Side-chain edits in a minibinder against a bacterial phosphohydrolase

The binder covers a largely helical surface of a bacterial phosphohydrolase, together with the target's N-terminus and nearby loop residues. It is a helical minibinder of 91 residues.

Target sequence: MALSLDDIRQLFETYGSLSYSGEPVTQLEHALQSGALAQDEGVSDELISAAFLHDLGHLLNRQGETPTQRGVDDLHQYYALPFLRPVLPDSVLEPIRMHVDAKRYLCATDETYFGRLSQDSVRSLALQGGIFSDEQAREFADQPYAADAVKLRRWDDRAKVANQPTPGLDHFMDIVGRVMLRPQ

Starting binder sequence: MSFLEIHFAIAKLAQDGLENPGDPEEDELLEELYDSFLLAPYLISAGEMSEEELEELAEEKRRIAAGYDPEIKEVAEDFVEFLRAFYKEQQ

Every structure and outcome here is computed, and none has been measured in an experiment. Each variant makes one edit to the best design so far, initially the starting binder.

1. Problem: What does F to K at position 82, in binder helix 4, do? Solution: The edit is predicted to diminish binding greatly and is dropped. The ring rests against target M1 and F83, whereas the lysine variant cannot be placed reliably on the target. A charge is probably a poor match for these nonpolar neighbors.

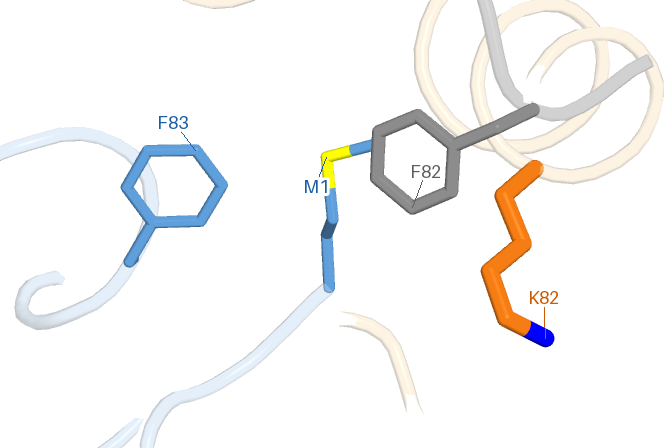
F to K at position 82, with the old side chain in gray, the new one in orange, and target M1 and F83 in blue. The close-ups each come from a single predicted structure, whose polar contacts are dashed; the text goes by what most predictions agree on, which may be fewer bonds.

2. Problem: How does Y to V at position 42, in binder helix 2, fare? Solution: Predicted affinity is higher, and this variant becomes the best design so far. Tyrosine touches target Y78, while valine meets Y78, Y79 and P82. The compact, branched side chain seems to nestle better against this target helix.

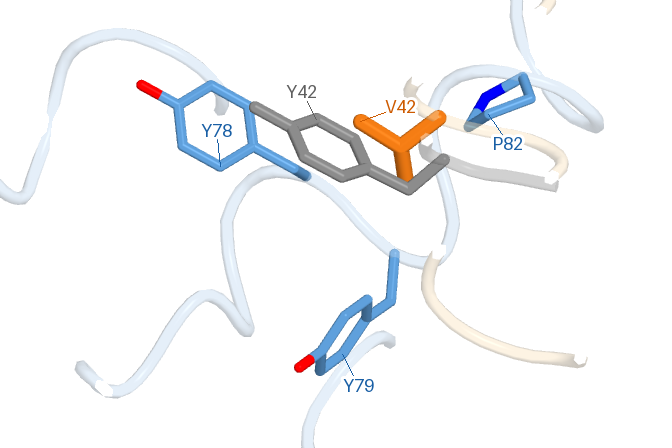
Y to V at position 42, beside target Y78, Y79 and P82.

3. Problem: What follows from F to M at position 86, in binder helix 4? Solution: The predicted effect is strongly negative, so F86 stays. Phenylalanine lies against target M1, P82 and F83; with methionine, the binder's placement becomes uncertain. Both are nonpolar, which suggests that the ring's shape matters.

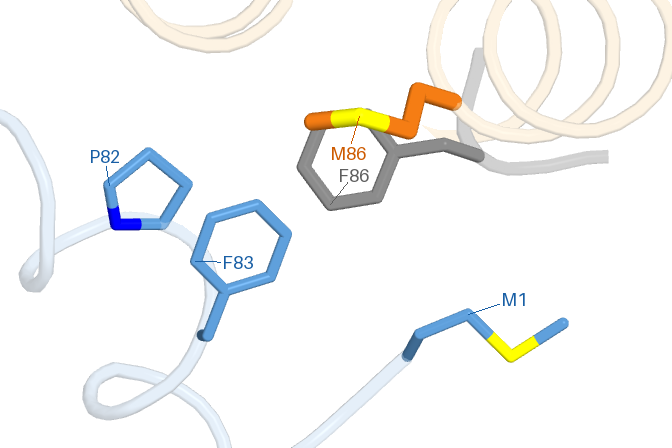
F to M at position 86, with target M1, P82 and F83.

4. Problem: What is the effect of Y to F at position 34, in binder helix 2? Solution: It is predicted to boost binding and is carried forward. Tyrosine hydrogen-bonds to the backbone of target L60 and touches N61 and R62. Phenylalanine gives up that bond and sits against target N61 and Q63. Perhaps the bond does not repay the cost of stripping water from the hydroxyl.

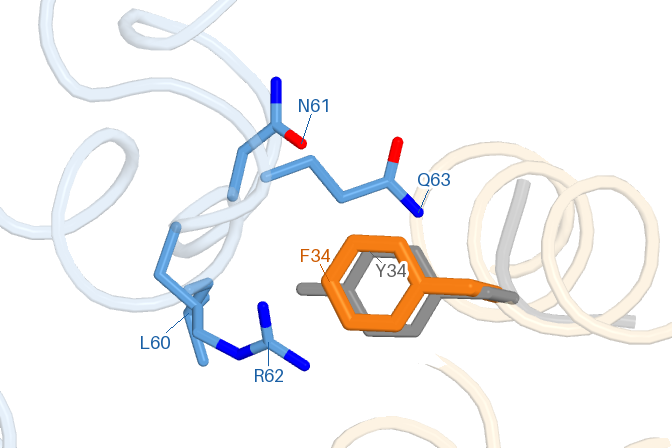
Y to F at position 34, near target L60, N61, R62 and Q63.

5. Problem: How does L to E at position 18, in binder helix 1, compare? Solution: Predicted affinity is about the same, and leucine stays. Neither side chain makes lasting contact with the target, which may be why a charge is tolerated. Binder F34 loses its contact with target Q63 at no evident cost.

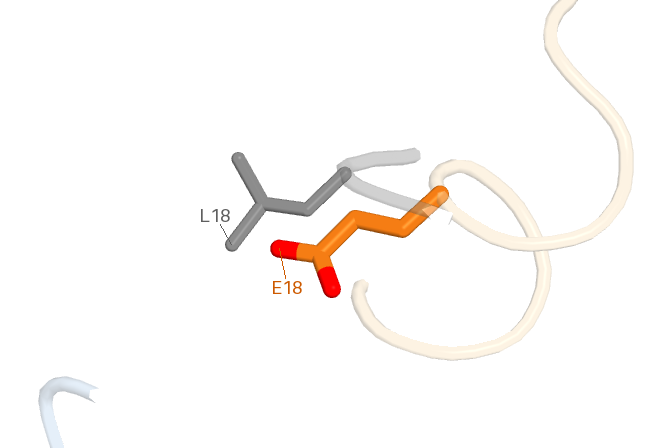
L to E at position 18, with no target residue near enough to draw.

6. Problem: What happens with L to V at position 38, in binder helix 2? Solution: Predicted affinity is much lower, and the edit is discarded. Leucine spans target L60, N61 and Y79, but valine keeps only Y79 and appears too short to bridge the site. New contacts from binder F8 to target T14 and from binder F34 to target R62, replacing Q63, do not compensate.

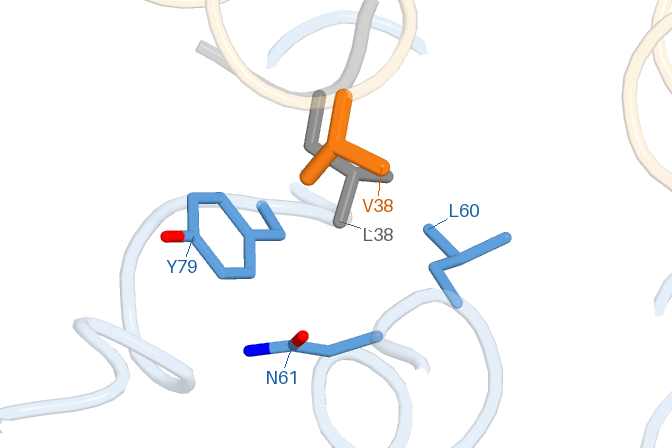
L to V at position 38, with target L60, N61 and Y79.

7. Problem: What does F to V at position 3, in binder helix 1, do? Solution: The predicted effect is roughly neutral, so F3 remains. The ring touches target L60 and F83; valine keeps F83 and trades L60 for M1 and L3. Binder L4 also gains target Q10, while binder F34 loses Q63. These gains and losses may cancel.

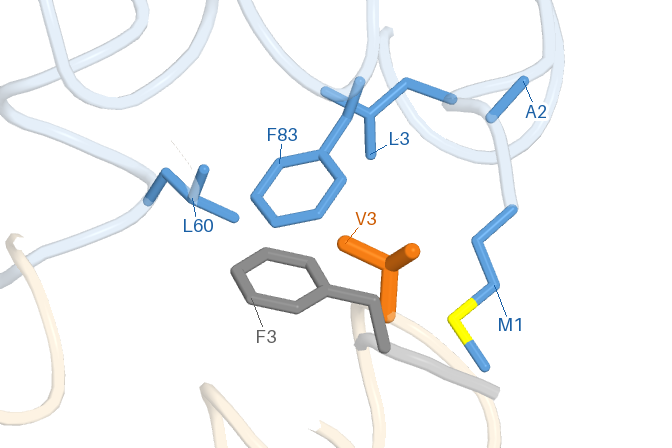
F to V at position 3, among target M1, A2, L3, L60 and F83.

8. Problem: How does E to N at position 89, in binder helix 4, fare? Solution: It is predicted to leave binding essentially unchanged and is not adopted. Glutamate touches target M1 and hydrogen-bonds to its backbone, whereas asparagine has no persistent partner. Binder F34 also loses target Q63. A bond to a potentially mobile chain end may be worth little.

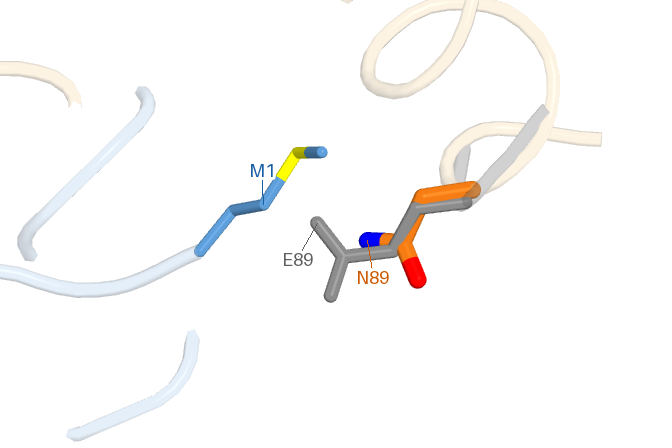
E to N at position 89, beside target M1.

9. Problem: What follows from F to V at position 34, in binder helix 2? Solution: The edit is predicted to diminish binding, so F34 is retained. Valine loses the ring's contacts with target N61 and Q63. Elsewhere, binder S45 parts from target P82 and binder F8 gains target T14. Tyrosine and phenylalanine both reach the target from here, so valine probably lacks the length.

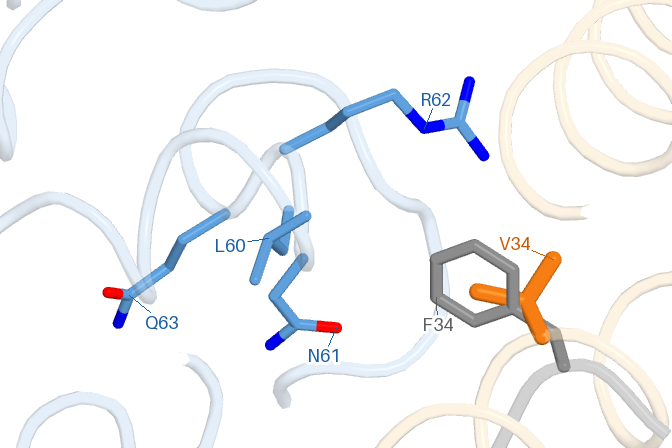
F to V at position 34, with target L60, N61, R62 and Q63.

10. Problem: What is the effect of A to N at position 11, in binder helix 1? Solution: Predicted affinity hardly moves, and alanine stays. Alanine's backbone hydrogen-bonds to target R62; asparagine instead bonds to target Y15 and leans on R62. Binder F34 shifts from target Q63 to R62. Exchanging one polar interaction for another seems to bring no net benefit.

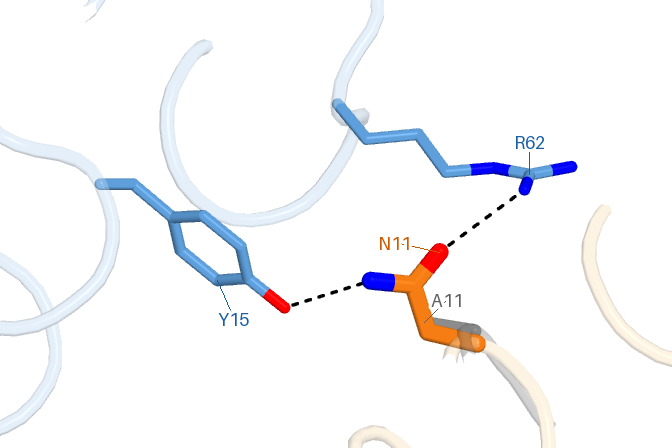
A to N at position 11, near target Y15 and R62.

11. Problem: How does V to M at position 42, in binder helix 2, compare? Solution: The predicted effect is negative, and valine is kept. Methionine holds target Y78 and Y79 but loses P82, although binder F8 gains target T14. Tyrosine also misses P82, supporting the inference that a short, branched side chain fits best.

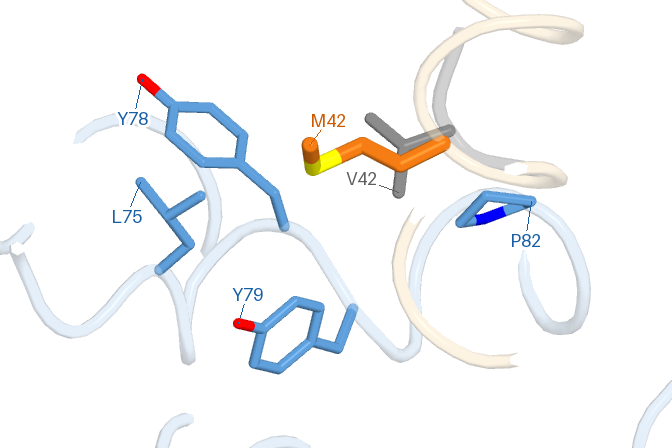
V to M at position 42, with target L75, Y78, Y79 and P82.

12. Problem: What happens with Q to E at position 90, in binder helix 4? Solution: The predicted effect is negligible, so glutamine remains. Neither residue engages the target consistently, and the added charge presumably faces solvent.

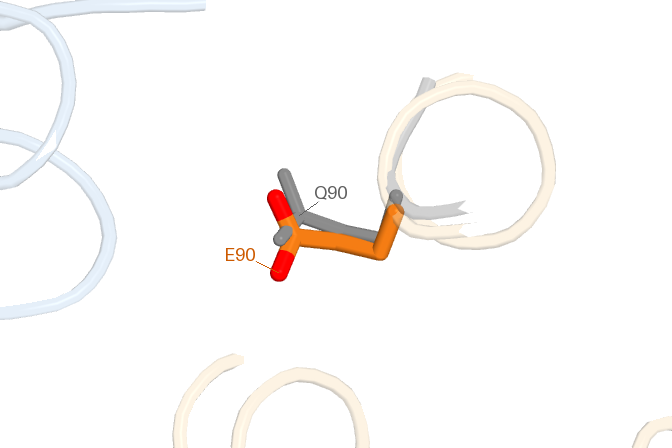
Q to E at position 90, with no target residue close enough to show.

13. Problem: What does P to W at position 41, in binder helix 2, do? Solution: Predicted affinity is far lower, and proline stays. Proline fits against target P82 and F83, while the tryptophan variant yields no dependable bound arrangement. The bulky indole probably cannot fit where the two helices approach closely.

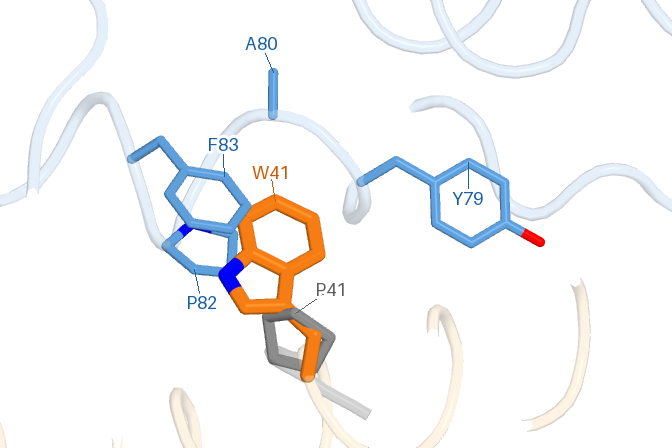
P to W at position 41, overlaid on the earlier design's pose, with target Y79, A80, P82 and F83.

14. Problem: How does F to M at position 82, in binder helix 4, fare? Solution: It is predicted to diminish binding sharply and is set aside. Methionine keeps target M1 but loses F83. Meanwhile, binder F8 gains target T14 and binder F34 moves from target Q63 to R62. Together with the lysine variant, this suggests that the position needs a ring against target F83, beyond simply being nonpolar.

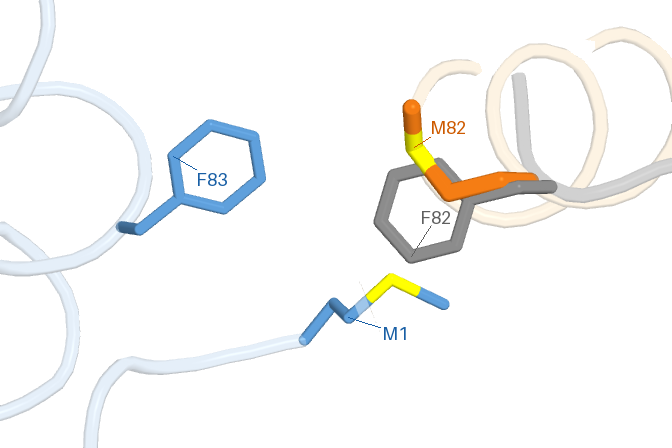
F to M at position 82, beside target M1 and F83.

15. Problem: What follows from A to V at position 14, in binder helix 1? Solution: The predicted effect is positive, and the edit is kept. Neither residue touches the target consistently, and binder F34 loses target Q63, so the contacts do not explain the gain.

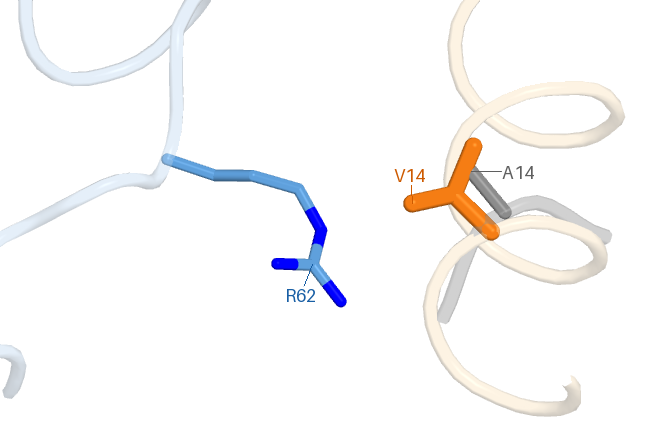
A to V at position 14, near target R62.

The overall best design combines Y to V at position 42, Y to F at position 34 and A to V at position 14. Its predicted affinity is far higher than the starting binder's, and its interface is modelled with confidence.

Final binder sequence: MSFLEIHFAIAKLVQDGLENPGDPEEDELLEELFDSFLLAPVLISAGEMSEEELEELAEEKRRIAAGYDPEIKEVAEDFVEFLRAFYKEQQ

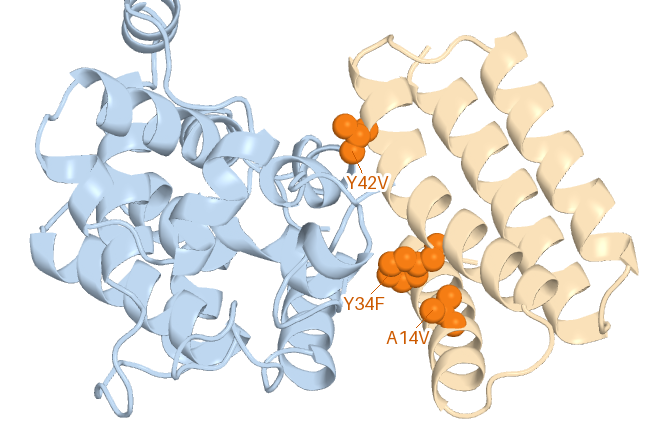
The whole final complex, with the target in pale blue, the binder in pale orange and the side chains that differ from the start as orange spheres.

The predictions favor closely fitted nonpolar side chains over target M1, L60, Y78, Y79, P82 and F83. On the binder, that means phenylalanine rings at 82 and 86, leucine's reach at 38, compact proline at 41 and short, branched valine at 42. Phenylalanine is preferred at 34, beside target N61, and valine at 14 for reasons that remain unclear. Binder L4, H7 and F8 also line the interface, but no variant tests them. Positions 3, 11, 18, 89 and 90 tolerate the edits tried, and the side-chain hydrogen bonds examined bring no clear predicted advantage.

The edits to avoid, according to the predictions, are lysine at binder position 82, methionine at 42, 82 or 86, shortening to valine at 34 or 38, and a large aromatic ring at 41 or 42.